Target, an Rpn family recombination-promoting nuclease/putative transposase from Bacillota (possibly a single domain): MKIQNPHDKFFKETFGNVEVTKDFLNNYLPQNIMNVIDMNTLEPQKDSFINEELQEGFSDMLFKVNINKKEGYIYFVFEHKSYTSIDIAFQLLKYMIEIWESKIKKEKTDKLPMIIPLVIYHGKGS

Starting minibinder: MTLEEEIKEAMLMAKELAKERGNPDLQLIAIVIDDNGEPRFVAAGKDDETAKELEEYFEEMAKEQ

A model of the two together, with the target as the first chain:
């Protein structure tokens, strides 16, 4: 049985509002990246890849968006608490592969969409 | 290894998989934001020099904002 993480619920309710997500991206992304992103095409997806064990410390949200006039994705990963960074990098690779495999299967295409992971975390390790 | 270095390795692995799937020109960039709110950029492109140039370019542009 899943117990809803209050931080995860707040994150998803907040960023599930497309206008909030647009405002966030406008504040954090440099202008040269913003110039190739068509924010009017930003669309939240239902997919979530963070497993139950990681949900205690992380939230994720996938957005479809046109990048350089092609279908692409922005994948948010937000760390609620300081955790070791090693697991996030490996999980990120896994999720990128899953997004790509899903698109290949659905659209029967060889063209892989660009995925921009956006990772927000506490501090650095060392 | 730092988180950025680990994400770089993940991006390089993803780049190689894309190449094997007939997408040799696909470039990848990840954005990493820490507690200070400063974005850092990790890129994988056709080679390490190109990726480093992209990372430095985006980091310089972010400072000018």
């Amino acid at each position: 049985m899943k117990i809803q993480n209050p931080h995860d619920k707040f994150f998803k309710e907040t960023f599930g509002n497309v206008e909030v997500t647009k405002d966030f991206l406008n504040n954090y992304l440099p202008q040269n990246i913003m110039n190739v992103i068509d924010m009017n095409t930003l669309e939240p997806q239902k997919d979530s890849f963070i497993n139950e064990e990681l949900q205690e410390g992380f939230s994720d949200m996938l957005f479809k968006v046109n990048i350089n006039k092609k279908e692409g994705y922005i994948y948010f990963v937000f760390e609620h608490k300081s955790y070791t960074s090693i697991d996030i990098a490996f999980q990120l690779l896994k999720y990128m592969i899953e997004i790509w495999e899903s698109k290949i299967k659905k659209e029967k295409t060889d063209k892989l969409p660009m995925i921009i992971p956006l990772v927000i975390y506490h501090g650095k390790g060392s | 290894m730092t988180l950025e270095e680990e994400i770089k390795e993940a991006m390089l692995m993803a780049k190689e998989l894309a190449k094997e799937r007939g997408n040799p020109d696909l470039q990848l960039i990840a954005i990493v934001i820490d507690d200070n709110g400063e974005p850092r950029f990790v890129a994988a492109g056709k080679d390490d020099e190109t990726a480093k140039e992209l990372e430095e370019y985006f980091e310089e542009m972010a400072k000018e904002q």

All structures and binding outcomes here are computed predictions, not measurements.

The first variant was I7P+A10D. Its predicted hold on the target was far looser, and it could not be placed reliably. In the binder's first helix, I7 had rested against target A89 and L92, and A10 against A89. Proline disrupts helices and aspartate is costly to bury, so either could have spoiled this nonpolar patch. The starting design remained the incumbent.

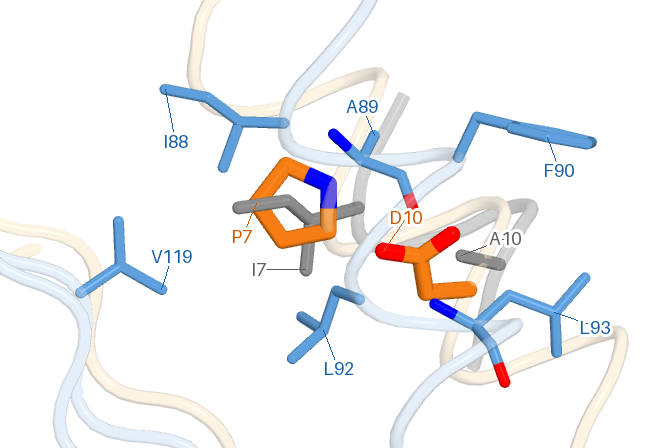
I7P and A10D laid onto the earlier pose near target A89, L92 and L93, with old side chains gray, new ones orange and target residues blue. Throughout, dashed lines are the polar contacts of just the one model drawn; the text counts only contacts that most of the models share.

Taken together, R21H+E38K appeared to disfavor binding in the model. Binder R21, in the first helix, had formed a salt bridge with target E101, whereas histidine only grazed target I104 and D110. Position 38 made no steady contact either way. Binder M11 also lost target M96 and P117, so the cost may have reached beyond the salt bridge. Neither substitution was kept.

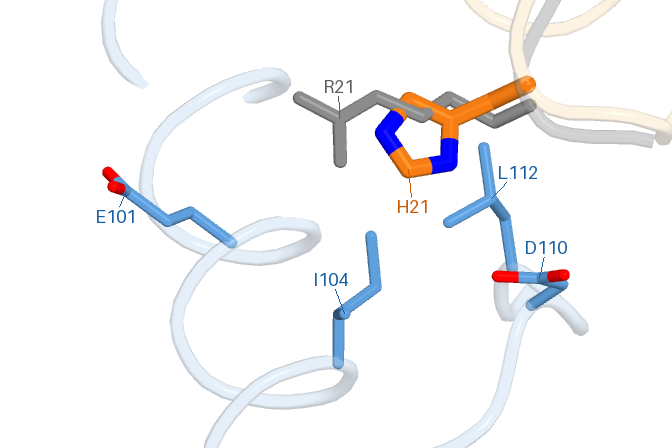
R21H with target E101, I104, D110 and L112.

L28I+A30W+F41W+Q65E made predicted binding far weaker, leaving no dependable pose. On the binder's first strand, L28 had contacted target M96 and W100, and A30 had met P117. Binder F41 and Q65 had both touched target P30. Tryptophan in an alanine-sized space was a plausible cause, though the substitutions could not be separated. The incumbent stood.

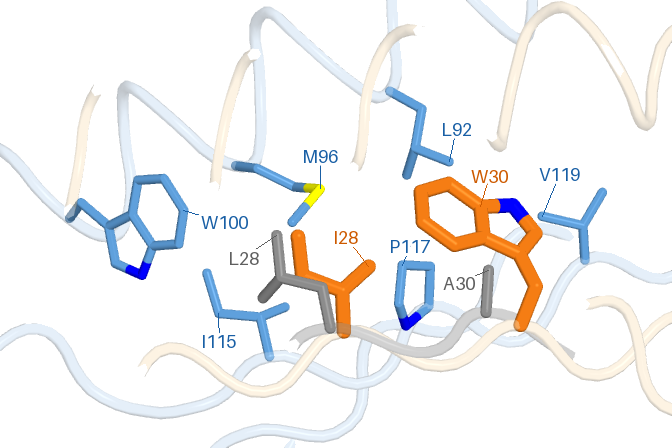
L28I and A30W laid onto the earlier pose near target M96, W100, P117 and V119.

With N23F+D34T, the binder was predicted to hold the target less firmly. The binder's loop residue N23 had hydrogen-bonded to the backbone of target D110 and L112. Phenylalanine lay against the same loop but could not supply those bonds. Binder T34 kept only a faint version of D34's contact with target Y121, and binder M11 and L28 both lost target M96. The variant was dropped.

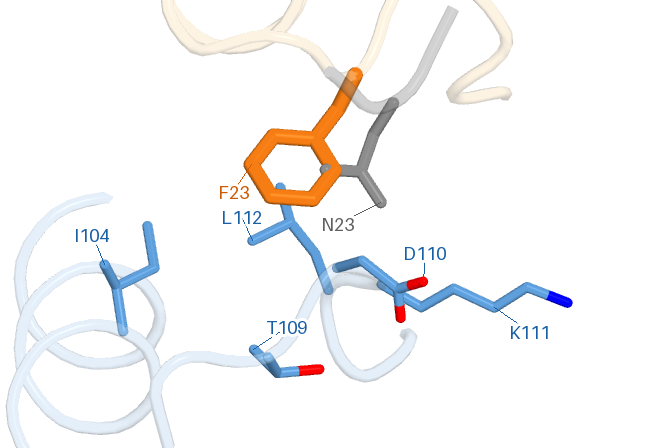
N23F beside target D110, K111 and L112.

In the presence of E6G+L26F+V32W+Q65Y, predicted binding was greatly diminished, and the complex was uncertain. Binder E6 had touched target I86, L26 had met W100 and M114, V32 had met Y121, and Q65 had met P30. Glycine may have loosened the first helix, or the larger aromatics may have crowded the interface. None was retained.

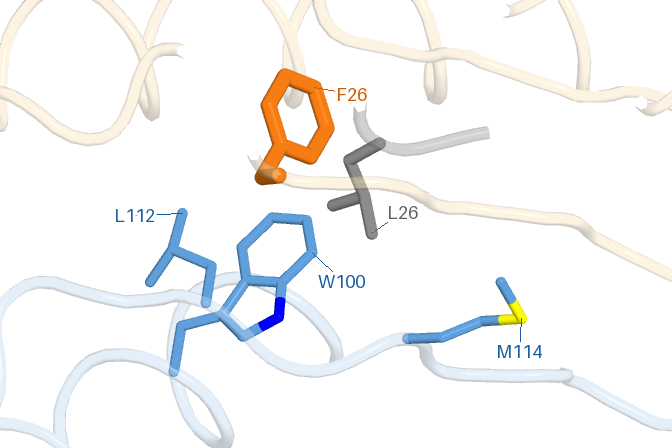
L26F near target W100, L112 and M114.

The next change was L3Y+V32Y. The modelled grip on the target was looser. Binder Y3 kept leucine's contacts with target S85 and Y121, adding I88 and a hydrogen bond to E79. On the first strand, however, binder Y32 met target V119 instead of Y121, and binder D35 lost its hydrogen bond and packing with target H122. Disturbance at this end of the strand may have outweighed the gains. The incumbent was unchanged.

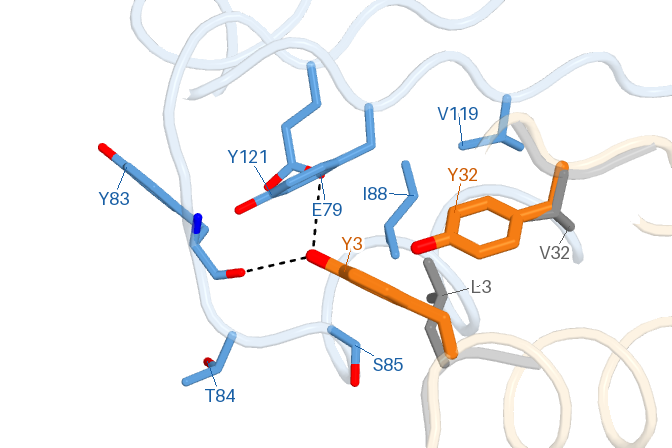
L3Y and V32Y among target E79, S85, I88, V119 and Y121.

As a set, A14W+R21Y+A30V+D35Q appeared to strongly disfavor binding, with no credible pose predicted. Binder A14 had sat against target M96 and W100, and A30 against P117, sites where larger side chains could clash. The residues that bonded to target E101 and H122, binder R21 and D35, were replaced as well. No single cause could be assigned, and the set was discarded.

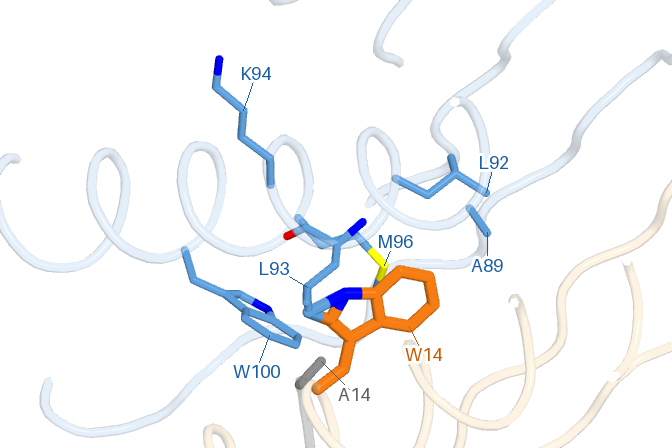
A14W near target L92, L93, M96 and W100.

L26M+V32L made predicted binding stronger. In the binder's loop, L26 had contacted target W100 and M114, while methionine settled against L112. On the strand, binder L32 only brushed target V119 and Y121, where valine had rested on Y121. Flexible methionine may have fitted its nonpolar surroundings more comfortably, but the contacts did not clearly explain the gain. This variant became the incumbent.

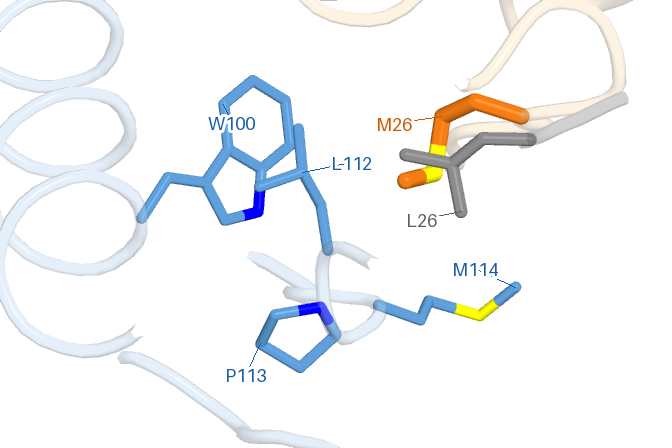
L26M with target W100, L112, P113 and M114.

With N23Y+F58Q, the modelled binder held the target far less firmly. Binder Y23 spread over target I104 and D110 to L112 and hydrogen-bonded to the T109 backbone, but lacked asparagine's bonds to D110 and L112. In the binder's second helix, Q58 abandoned phenylalanine's contacts with target N32 and I33, and neighboring Y57 lost N32. Despite small gains elsewhere, binder A18 and I29 also lost target W100 and I116, respectively. Both flanks seemed to suffer, and the pair was rejected.

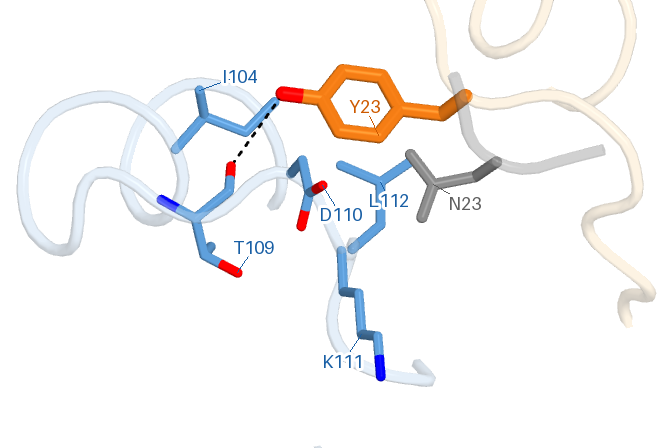
N23Y beside target I104, T109, D110, K111 and L112.

In the presence of I7V+I31V, predicted binding appeared essentially unaffected. Binder V7 still reached target A89 and L92. Binder V31 lost target I116 but kept L29, L118 and the backbone hydrogen bonds to P117 and V119. Binder L32 gained target V119, while M61 and Q65 lost P30. Smaller branched side chains seemed adequate at both sites, but the incumbent stayed.

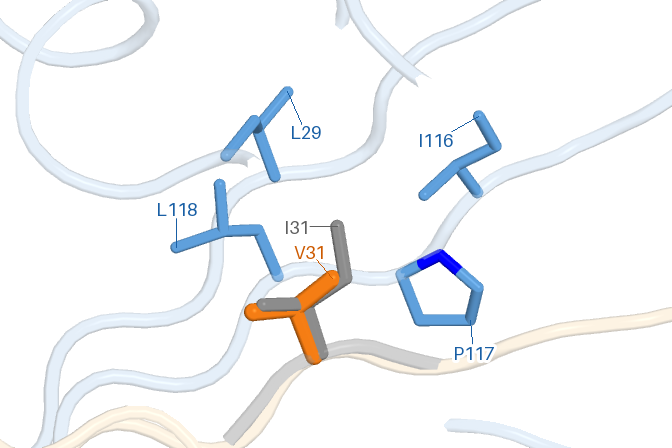
I31V with target L29, I116, P117 and L118.

The substitutions R21N+A51G followed. The computed hold was neither appreciably tighter nor looser. In this incumbent's model, binder R21 merely skimmed target I104, D110 and L112, and asparagine did likewise. Position 51, in the second helix, had no steady target contact. With arginine forming no salt bridge here, there was probably little to lose. The pair was not adopted.

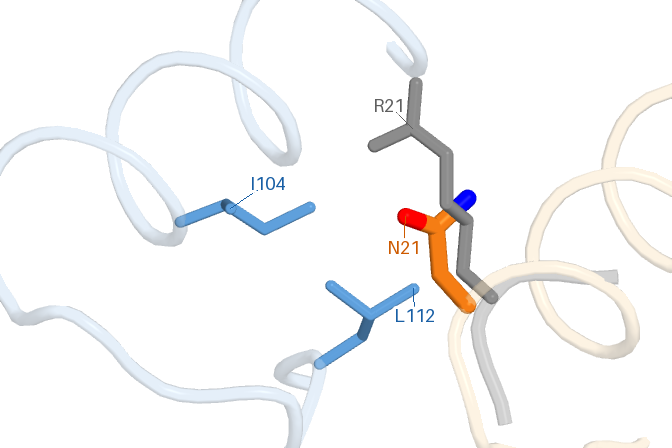
R21N near target I104 and L112.

Considered as a pair, K15R+L17V appeared to favor binding in the prediction. Both lay in the binder's first helix, where position 15 had no steady target contact before or after. Binder L17 had touched target I97, and valine touched both I97 and W100. Binder M11 gained target L92, although M61 lost P30. The shorter side chain may have let the helix sit closer, but its effect was not isolated. Both substitutions entered the incumbent.

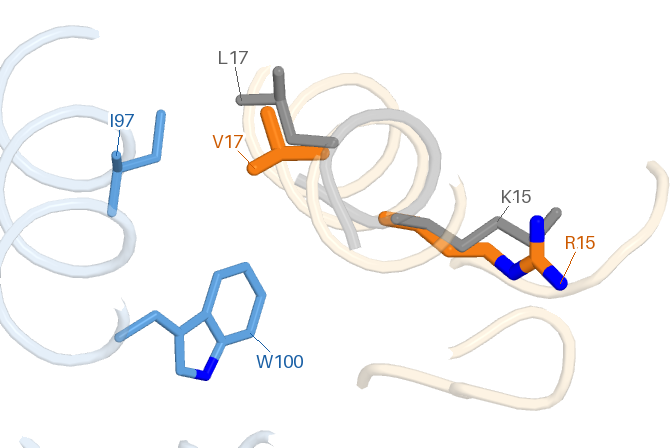
L17V and K15R, with target I97 and W100.

N23G+F41W made modelled binding weaker. Glycine removed binder N23's hydrogen bonds to the backbone of target D110 and L112, and made no steady contact. On the second strand, binder W41 met target P30 just as phenylalanine had. Binder R21 and M26 picked up nearby contacts, but M11 lost target L92, M96 and P117. This again suggested that asparagine helped anchor the binder. The incumbent was retained.

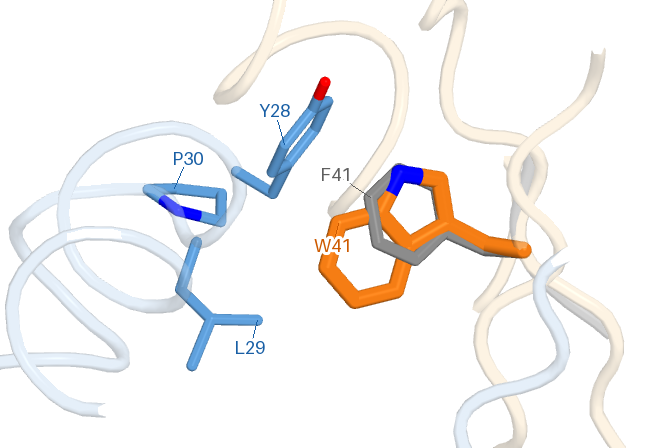
F41W near target Y28, L29 and P30.

With R21L+Q27W, the binder was expected to hold the target about as firmly. Binder R21 had a salt bridge to target E101 in this incumbent, and leucine traded it for nonpolar contact with I104 and L112. In the binder's loop, W27 leaned on target M114, which glutamine had scarcely reached, and M26 gained target W100. The added packing may have offset the lost charge pair. Neither substitution was carried forward.

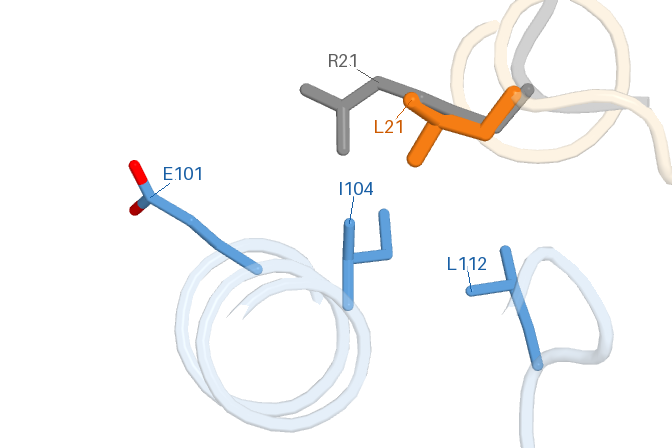
R21L with target E101, I104 and L112.

In the presence of M13V+A14D+V17S+I33T, computed binding fell sharply, and no trustworthy pose emerged. Binder M13, A14 and V17 had covered target L93, M96, I97 and W100. Binder I33 had met target F24, Y28 and L118 while its backbone paired with V119 and Y121. Putting charged or polar groups against both hydrophobic surfaces was the likely problem. The variant was set aside.

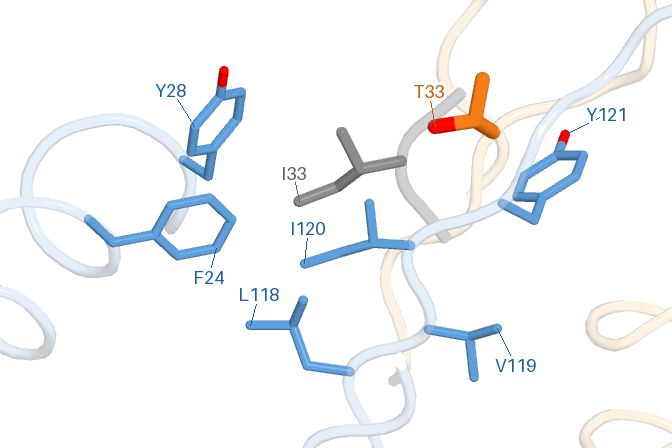
I33T laid onto the earlier pose among target F24, Y28, L118 and I120.

The next change was K8R+K52E. The predicted hold on the target was about the same. These positions, in the binder's first and second helices, made no steady target contact before or after, which probably explained why even a charge reversal was tolerated. Binder M11 lost target L92 without evident cost. The incumbent stayed.

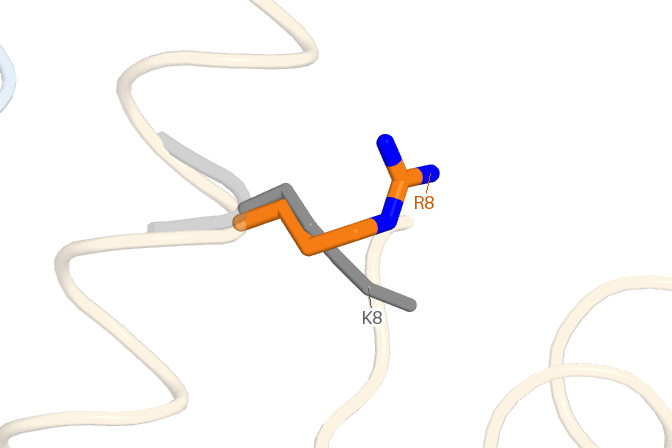
K8R, with no target residue close enough to be drawn.

In combination, E6G+A14E+I31V+L32V appeared to disfavor binding severely, and the predicted pose was unreliable. Glycine removed binder E6's like-charge approach to target D87, but at a possible cost to the helix. Binder V31 had been tolerated earlier, and V32 restored the starting residue beside target Y121. Suspicion therefore fell on E6G and especially A14E, which aimed a charge at target M96 and W100. Nothing was kept.

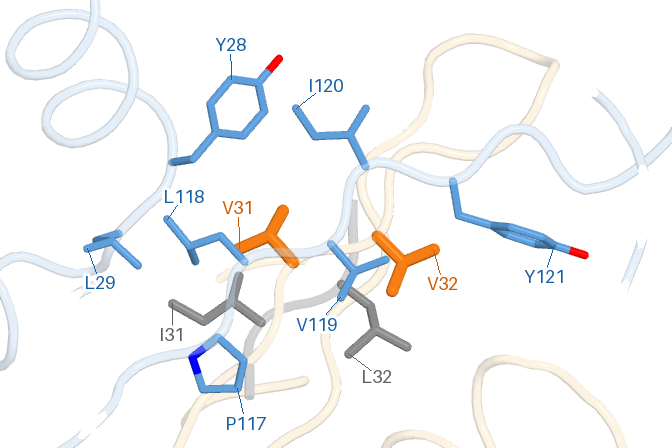
I31V and L32V near target L29, P117, L118, V119 and Y121.

E16K+I31V+G45A+A51G made predicted binding stronger. Binder V31 kept its backbone bonds to target P117 and V119 and its contact with L29, exchanging I116 for L118. Binder M26 gained target W100. Positions 16, 45 and 51 had no steady target contacts. Since I31V and A51G had each appeared in a neutral variant, the gain may have been indirect or combined, and the contacts did not settle it. All four were carried forward.

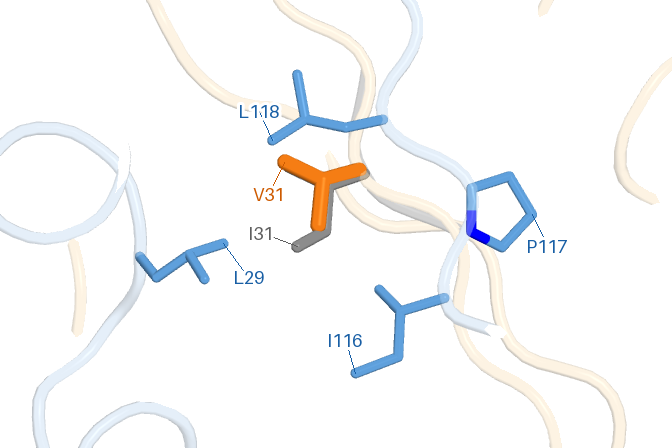
I31V beside target L29, I116, P117 and L118.

That incumbent was the best design overall. It carried K15R+E16K+L17V+L26M+I31V+V32L+G45A+A51G, had a confidently modelled interface, and was predicted to bind far better than the start.

Final binder: MTLEEEIKEAMLMARKVAKERGNPDMQLIAVLIDDNGEPRFVAAAKDDETGKELEEYFEEMAKEQ

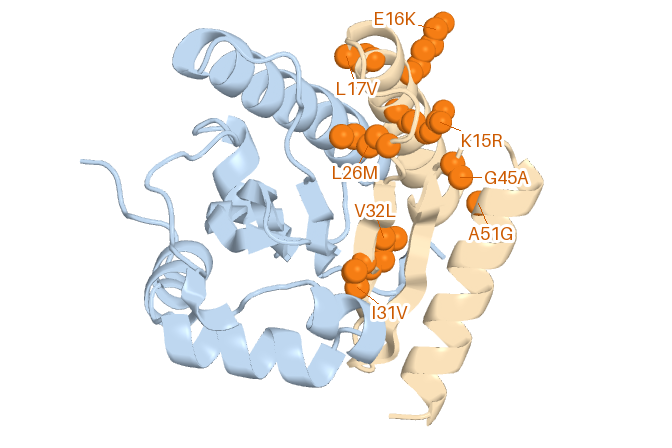
The final complex, with the target pale blue, the binder pale orange and side chains that differ from the start as orange spheres.

For this target, the predictions favored a nonpolar helix face over target A89, L92, L93, M96 and W100. That meant isoleucine or valine at binder position 7, alanine at 10 and 14, and methionine at 11 and 13, supported by M26 and L28. They also favored a binder strand paired by backbone hydrogen bonds with target P117, V119 and Y121, carrying alanine at 30 and aliphatic side chains at 31 to 33.

At the edges, the models favored binder N23 for bonding to the backbone of target D110 and L112, D35 beside target H122, and aromatics at binder 41, 57 and 58 against target P30, N32 and I33. Binder position 21 accepted arginine, asparagine or leucine, so its salt bridge seemed optional.

The predictions argued against proline or glycine in the contacting part of the first helix, charge at binder 10 or 14, added bulk at 14 or 30, aromatics at 32, polar replacements at 33 or 58, and loss of N23. Because every variant combined substitutions, these position-level preferences remained inferences.